Antibody variants against a bacterial addiction module component

The target, a bacterial addiction module component, has this sequence: MSKDEYLIIYPIPSLVSTLISRERDKGSPLTEEEVIEIRDNCEAVAVPPDVARKIDEARGYLDIDPENCWEEWQRARKEPMDS

The starting antibody Fv has these heavy and light variable domains: VH: QVQLVQSGAEVKKPGASVKVSCKASGYNFTKGYMHWVRQAPGQGLEWMGRIYLKDGETKYAPRLQDRVTMTRDTSTSTVYMELSSLRSEDTAVYYCARLGSPDKEYWGQGTTVTVSS VL: DVVMTQSPLSLPVTLGQPASISCKSSQSLEDLDPFSGVNWFQQRPGQSPRRLIYEVMFRDSGVPDRFSGSGSGTDFTLKISRVEAEDVGVYYCMQSNAVSDTFGQGTRLEIK

Predicted starting complex, target first:
Amino acid sequence: MSKDEYLIIYPIPSLVSTLISRERDKGSPLTEEEVIEIRDNCEAVAVPPDVARKIDEARGYLDIDPENCWEEWQRARKEPMDS
Amino acid sequence: QVQLVQSGAEVKKPGASVKVSCKASGYNFTKGYMHWVRQAPGQGLEWMGRIYLKDGETKYAPRLQDRVTMTRDTSTSTVYMELSSLRSEDTAVYYCARLGSPDKEYWGQGTTVTVSS
Amino acid sequence: DVVMTQSPLSLPVTLGQPASISCKSSQSLEDLDPFSGVNWFQQRPGQSPRRLIYEVMFRDSGVPDRFSGSGSGTDFTLKISRVEAEDVGVYYCMQSNAVSDTFGQGTRLEIK
């Protein structure tokens, strides 16, 4: 059984960083439609799960999940630390 | 809100060890990484290593790998950095830091360690 | 392992003028770990370091927009569009990869 059988779509730069930067430039909270549009147009790479762990280590924090980006974005805005 | 509070200054002799603590409050301790960075008097910043707080996995700077140990205690929300076989060159201010996404960067106040004979 | 070389090491600047700090890595960061990041830190006299830029180009919270980061491969730059008196301090780049992080030597910014 191979743990590398499937690939993760991994935003680079991180999706949470891109969203924070875009919200700052906008000057008001991003709407759900805006968050989804930003996610859909962000640059990303396809990587195995073990490579994704190495990227997390290099970053020093965990990104939000693109497949659940609106809910995770709302959580990230409220919490002191990335979850 | 979030604070990293480090243990107090230490004076050590060459050959001894030092263990610096960094207590975190105001956030979910088990997420992300804690870094240790030191700065000798009049010198630049030197990265010492990081620990993944969820499972305790560590990565250390190659120059220090043989002498540094980082651990965490999730029950007290505390990380530790221990440096052994101290030399005068290890005299520095030692910082713990969380280097997360925006609004989520935190540094300890620094711990001065002086190594003198 | 990866060496980060900053230039200049000393940067005297007239108030209101732009400043630029270069950081070069000994290896292409994309070749070593395609997602290695570059951060920029400021350290004012007597203070802990403060992150200005993360992941090459993103400003941290509360960092004025006169600071910007850019670069790829081996070449990274921090720019200050208009230097203010509060910008005095030492600036460090740092690369992060899956194995280790490395600081540059620092650039001391002074008002002349």
């Amino acid at each position: 059984m191979s743990k590398d059988e499937y690939l993760i779509i991994y935003p680079i730069p991180s999706l949470v960083s891109t969203l924070i930067s875009r919200e700052r430039d906008k000057g008001s909270p991003l709407t759900e439609e805006e968050v989804i549009e930003i996610r859909d147009n962000c640059e990303a790479v396809a990587v195995p799960p073990d490579v994704a762990r190495k990227i997390d280590e290099a970053r020093g924090y965990l990104d939000i999940d693109p497949e659940n980006c609106w809910e995770e974005w709302q959580r990230a805005r409220k919490e002191p630390m990335d979850s | 809100q979030v604070q990293l509070v480090q243990s107090g200054a230490e004076v050590k002799k060459p050959g001894a060890s030092v263990k610096v603590s960094c207590k975190a409050s105001g956030y979910n301790f088990t997420k992300g990484y804690m870094h240790w960075v030191r700065q000798a008097p009049g010198q630049g910043l030197e990265w010492m290593g990081r620990i993944y707080l969820k499972d305790g996995e560590t990565k250390y700077a190659p120059r220090l790998q043989d002498r540094v140990t980082m651990t965490r205690d999730t029950s007290t929300s505390t990380v530790y950095m221990e440096l052994s076989s101290l030399r005068s060159e290890d005299t520095a201010v030692y910082y713990c830091a969380r280097l997360g996404s925006p609004d989520k960067e935190y540094w300890g106040q620094g711990t001065t360690v002086t190594v003198s004979s | 392992d990866v060496v980060m070389t900053q230039s200049p090491l000393s940067l005297p600047v007239t108030l209101g003028q732009p400043a630029s700090i270069s950081c070069k890595s000994s290896q292409s960061l994309e070749d070593l770990d395609p997602f290695s990041g570059v951060n920029w830190f400021q350290q004012r006299p007597g203070q802990s370091p403060r992150r200005l830029i993360y992941e090459v180009m993103f400003r941290d919270s509360g960092v004025p927009d006169r600071f910007s980061g850019s670069g790829s491969g081996t070449d990274f730059t921090l720019k200050i569009s208009r230097v203010e008196a509060e910008d005095v301090g030492v600036y460090y780049c740092m690369q992060s990869n899956a194995v280790s992080d490395t600081f540059g030597q620092g650039t001391r910014l002074e008002i002349k």

The site combines helical target residues, including S17, I20, R24 and much of the stretch from V51 to R59, with loop residues such as I12, P13, G60, Y61 and the tail from P80 to S83. Antibody residues are always marked heavy or light, and unmarked residues belong to the target. Numbering is sequential along each chain. All structures and outcomes here are computed, and none is measured in a laboratory. Each design is compared with the baseline, meaning the best design so far.

What happens when heavy S101N lengthens a polar side chain in CDR-H3? Predicted affinity stays about the same. The serine rests against target Y61 and hydrogen bonds to D82. The asparagine variant cannot be placed reliably, so it is unclear whether those contacts survive or others replace them. The starting design remains the baseline.

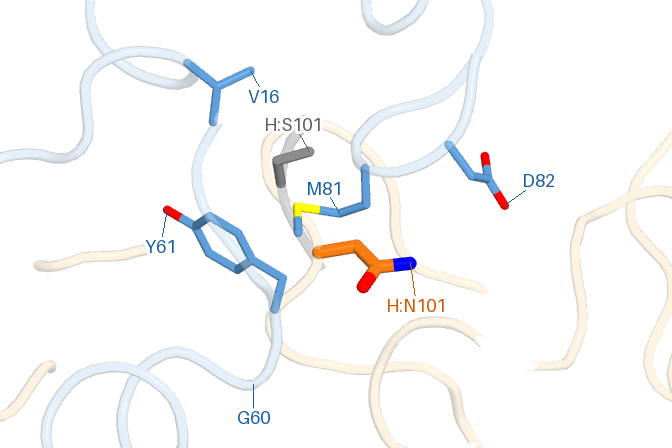
Heavy S101N is shown with the old side chain in gray, the new one in orange, and target V16, G60, Y61, M81 and D82 in blue. Dashes in these pictures mark polar contacts in a single prediction; the text goes by what most predictions agree on, which may be fewer bonds.

How does light A98K, in CDR-L3, fare? It lowers predicted affinity. The small alanine sits against target K54. A lysine would bring extra bulk and a second positive charge to that spot, so crowding or repulsion is plausible, although the modelled arrangement is too uncertain to confirm either. The alanine stays.

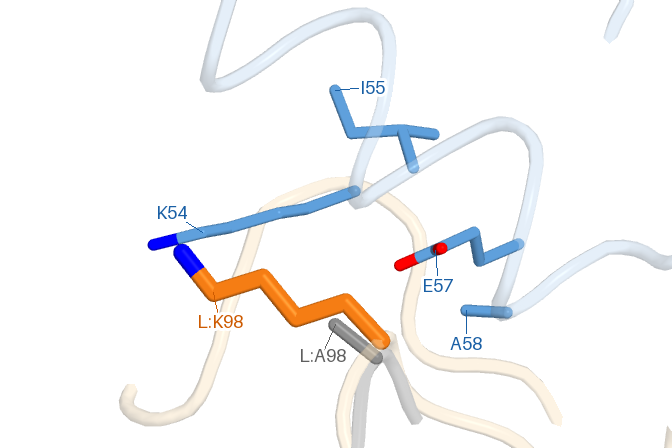
Light A98K is laid onto the earlier design's pose, beside target K54, I55, E57 and A58.

Does light D60E, which keeps a negative charge in CDR-L2, make a difference? Predicted affinity is essentially unchanged. Both acids only graze target R24. The hydrogen bond from light Y54 to target S17 disappears, suggesting that this bond alone is dispensable. The mutation is not kept.

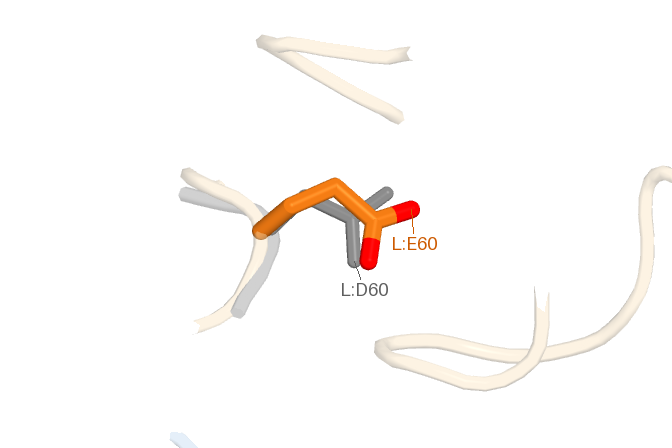
Light D60E is shown with no target residue close enough to be drawn.

What follows from light D33L, which trades an acid for a hydrophobic side chain in CDR-L1? Predicted affinity is far higher. The aspartate hardly reaches target K54 and A58, whereas the leucine settles against K54 and I55. An acid might seem the natural partner for lysine, but lysine also has a long hydrocarbon stem, which together with isoleucine probably offers leucine a good nonpolar surface.

Nearby, light P34 gains contact with target V51 and I55, and farther away heavy D103 forms a salt bridge with R24. Heavy V2 and heavy Y106 give up interactions with P80, and heavy S101 leaves Y61. The benefit may therefore reflect a wider resettling of the interface. This design becomes the baseline.

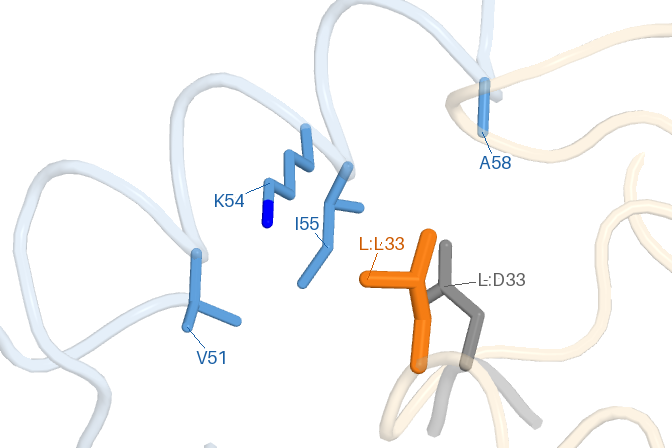
Light D33L is shown with target V51, K54, I55 and A58.

What does light N97S do in CDR-L3? It leaves predicted affinity about level. Asparagine and serine each just brush target A58, so there seems to be little at stake. A contact between light M57 and target P13 is lost without evident cost, and the baseline stands.

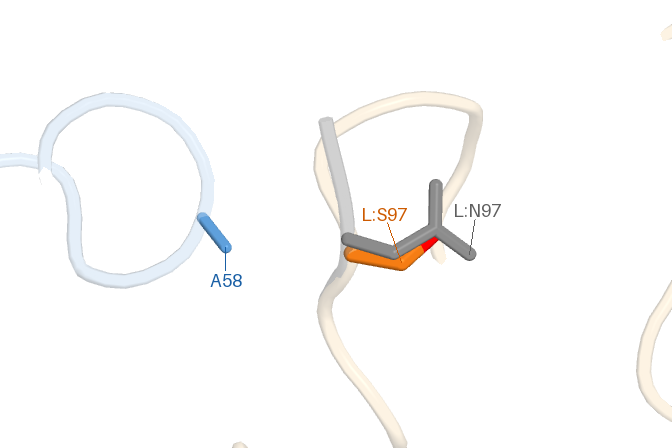
Light N97S is shown beside target A58.

How does CDR-H3 respond to heavy G100Y? The design has higher predicted affinity. Glycine, with no side chain, makes only glancing contact with target G60 and Y61. The tyrosine lies against P80 in the target's tail, and neighboring heavy L99 gains contact with G60. Aromatic rings often pair well with proline rings, which may account for the improvement. The mutation joins light D33L in the baseline.

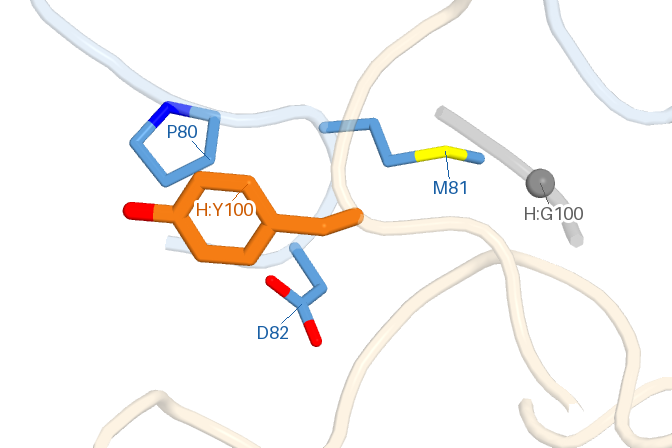
Heavy G100Y is shown with target P80, M81 and D82, with the old binder laid onto the new pose.

What is the effect of light D60S, which puts a small neutral residue in CDR-L2? Predicted affinity is far lower. The local contact offers little explanation, since serine, like aspartate, only skims target R24. The antibody shifts, however, losing the heavy D103 salt bridge to R24, the light L33 contact with K54 and the light Y54 hydrogen bond to S17. New contacts from heavy V2 and heavy Y27 to P80, and from heavy Y33 to D56, do not compensate. Because glutamate is tolerated here on an earlier baseline, a reasonable inference is that negative charge near R24 helps hold the orientation. The aspartate is retained.

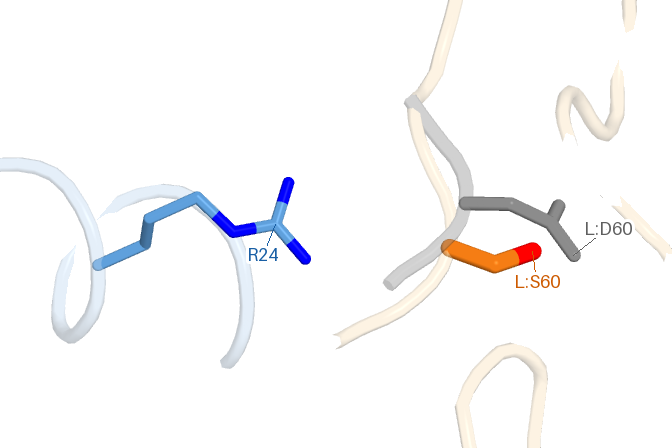
Light D60S is shown near target R24.

What comes of placing a proline in CDR-H3 with heavy D103P? The result is much lower predicted affinity. The aspartate both leans on target I20 and forms the salt bridge with R24. Proline has no charge to offer and scarcely reaches I20, and its rigid ring may also constrain the loop. Light S96 gains contact with A58, including a hydrogen bond to its backbone, but that does not offset the loss. The mutation is dropped.

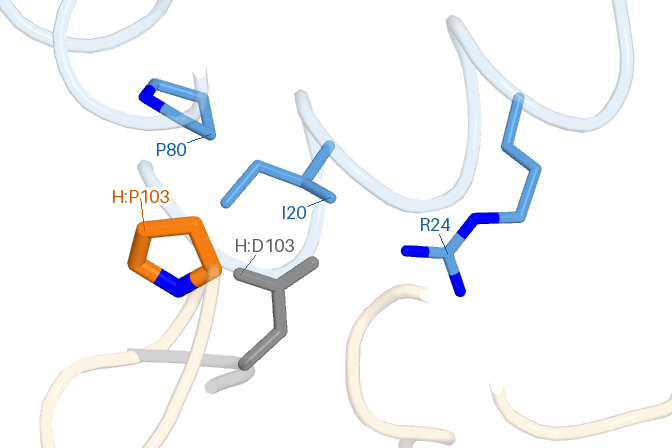
Heavy D103P is shown with target I20, R24 and P80.

Does the methyl group added to CDR-L1 by light G37A matter? Yes, predicted affinity is higher. Glycine has no consistent target contact and alanine only grazes A58, so direct packing explains little. Elsewhere, light P34 gains contact with I12, heavy K31 meets S83, and light S96 hydrogen bonds to the backbone of A58. Meanwhile light L33 leaves I55, and light E55 loses its packing and salt bridge with R59. Alanine allows fewer backbone shapes than glycine and may steady the loop in a useful one. The mutation is carried into the baseline.

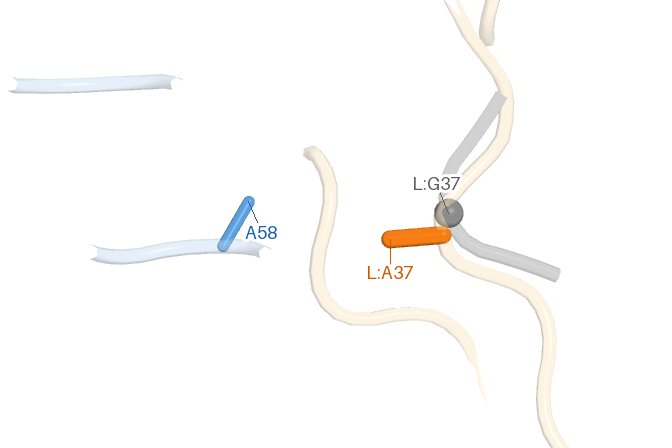
Light G37A is shown beside target A58.

How does heavy K59Y, in CDR-H2, compare? There is no appreciable change in predicted affinity. The lysine forms a salt bridge with target E57, while the tyrosine finds no lasting partner. Contacts from heavy K31 to S83 and from heavy Y33 to G60 also go. Some salt bridges contribute little because water solvates the separated charges well, and this may be one. The baseline keeps its lysine.

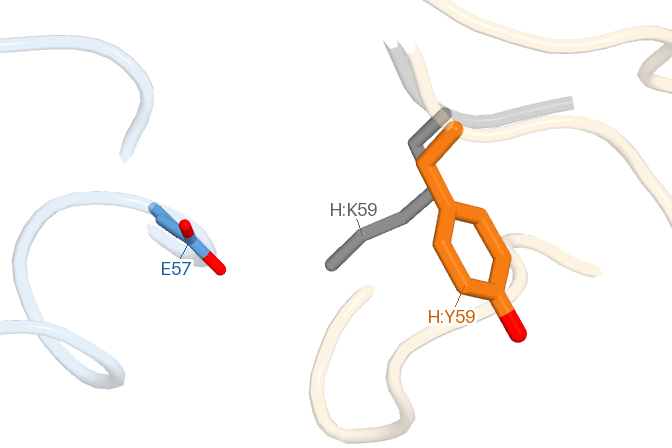
Heavy K59Y is shown with target E57.

What happens when light E55R reverses a charge in CDR-L2? Predicted affinity comes out far lower. The glutamate rests against target Y61 and hydrogen bonds to it. No dependable structure emerges for the arginine variant, so any explanation is tentative. Arginine is longer, its side chain cannot accept hydrogen bonds as glutamate's does, and it would bring positive charge near target R59. The glutamate stays.

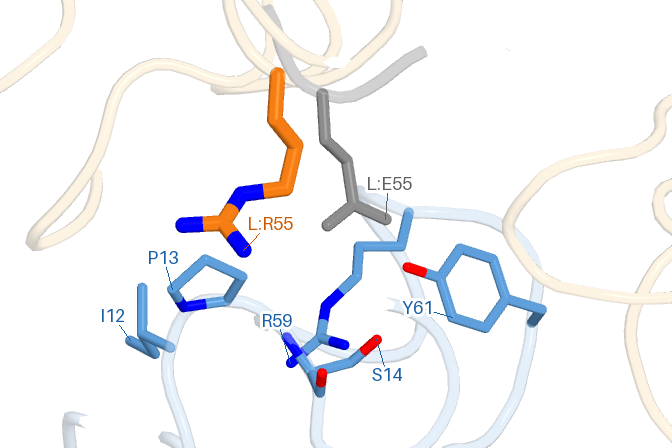
Light E55R is shown with target I12, P13, S14, R59 and Y61.

What does heavy Y33L change in CDR-H1? Predicted affinity holds roughly steady. The tyrosine lies against target E57 and G60, both of which the leucine only just reaches. That packing apparently adds little, consistent with the tolerated loss of the heavy K59 salt bridge to E57. The baseline is unchanged.

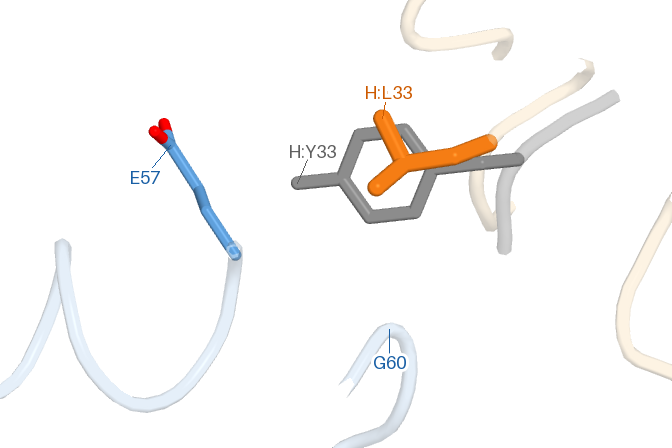
Heavy Y33L is shown with target E57 and G60.

How does light F58Y, which adds a hydroxyl in CDR-L2, turn out? The two designs have similar predicted affinity. Either ring covers target P13, S17 and S21, and the hydroxyl gains no evident partner. The heavy K31 contact with S83 is again lost without apparent penalty. Phenylalanine remains in the baseline.

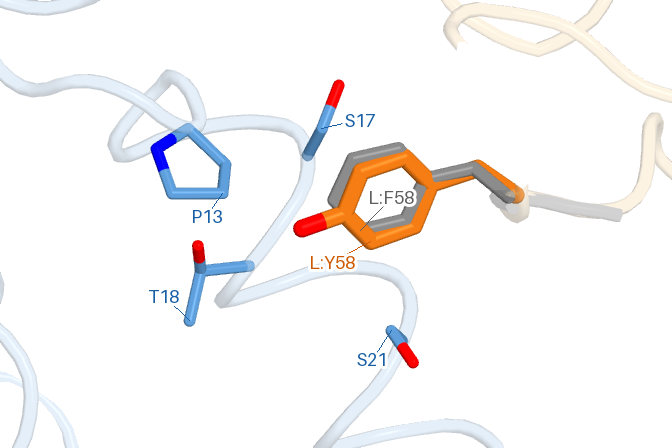
Light F58Y is shown with target P13, S17, T18 and S21.

And light F58V, at the same position? Here predicted affinity is far lower. Valine loses the ring's contacts with target P13 and S17 and keeps only a faint touch on S21. The heavy D103 salt bridge to R24, the light Y54 hydrogen bond to S17 and the heavy K31 contact with S83 disappear too. Since tyrosine is tolerated, this surface seems to need the reach and flat face of a ring more than hydrophobicity alone. The mutation is set aside.

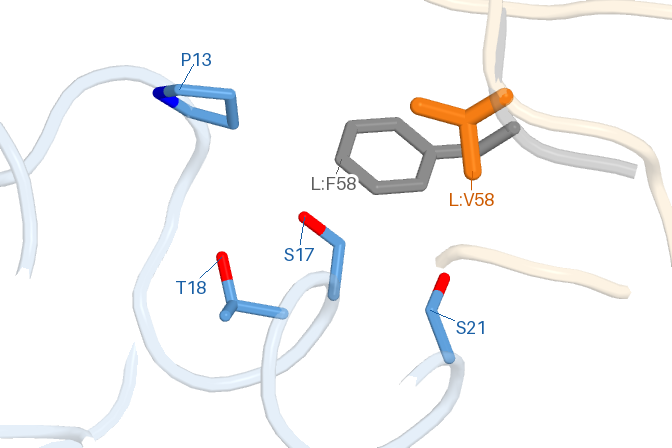
Light F58V is shown with target P13, S17, T18 and S21.

What results from heavy N28S, in CDR-H1? Predicted affinity is about the same. The serine fits against target D82, which the asparagine only brushes, but closer contact with this part of the tail brings no clear benefit. The mutation is not adopted.

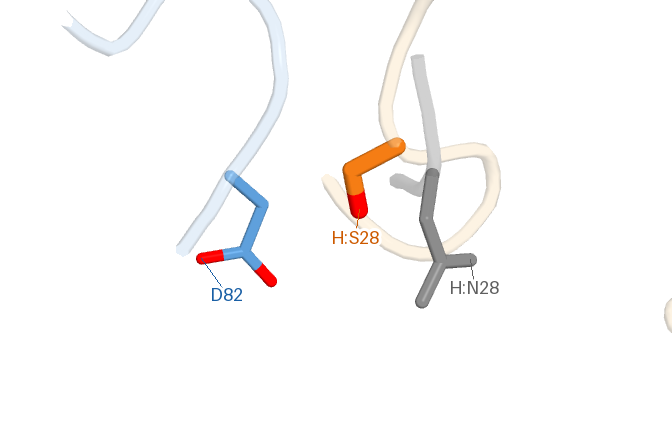
Heavy N28S is shown beside target D82.

The best design overall is light D33L + heavy G100Y + light G37A. Its predicted affinity is far higher than that of the start, and its interface is modelled with confidence.

Its sequence is: VH: QVQLVQSGAEVKKPGASVKVSCKASGYNFTKGYMHWVRQAPGQGLEWMGRIYLKDGETKYAPRLQDRVTMTRDTSTSTVYMELSSLRSEDTAVYYCARLYSPDKEYWGQGTTVTVSS VL: DVVMTQSPLSLPVTLGQPASISCKSSQSLEDLLPFSAVNWFQQRPGQSPRRLIYEVMFRDSGVPDRFSGSGSGTDFTLKISRVEAEDVGVYYCMQSNAVSDTFGQGTRLEIK

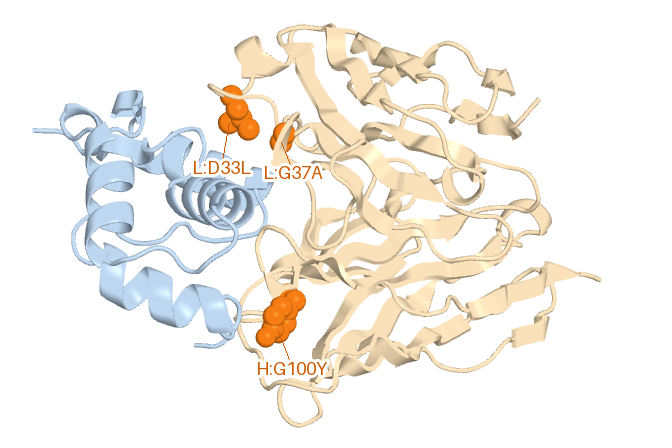
The whole final complex is shown with the target in pale blue, the binder in pale orange, and the side chains that differ from the start as orange spheres.

Against this target, the predictions favor a hydrophobic CDR-L1. Light L33 lies on K54, while light P34 and light F35 cover the patch around I12 and I55, and alanine is preferred to glycine at light 37, perhaps for loop shape. In CDR-H3 they favor tyrosine over glycine at heavy 100, which in the final model makes a backbone-to-backbone hydrogen bond with M81. Nearby, heavy P102 nestles among V16, I20, Y61 and P80.

They also favor an aromatic ring at light 58 over P13, S17 and S21, glutamate at light 55 facing Y61, aspartate at heavy 103 paired with R24, and an acid at light 60 near that same arginine. Heavy 28, 33, 59 and 101 and light 97 tolerate the substitutions tried. For high predicted affinity, the changes to avoid are removing the acids near R24, shrinking the ring at light 58 to valine, and placing a long, positively charged side chain at light 55 or light 98.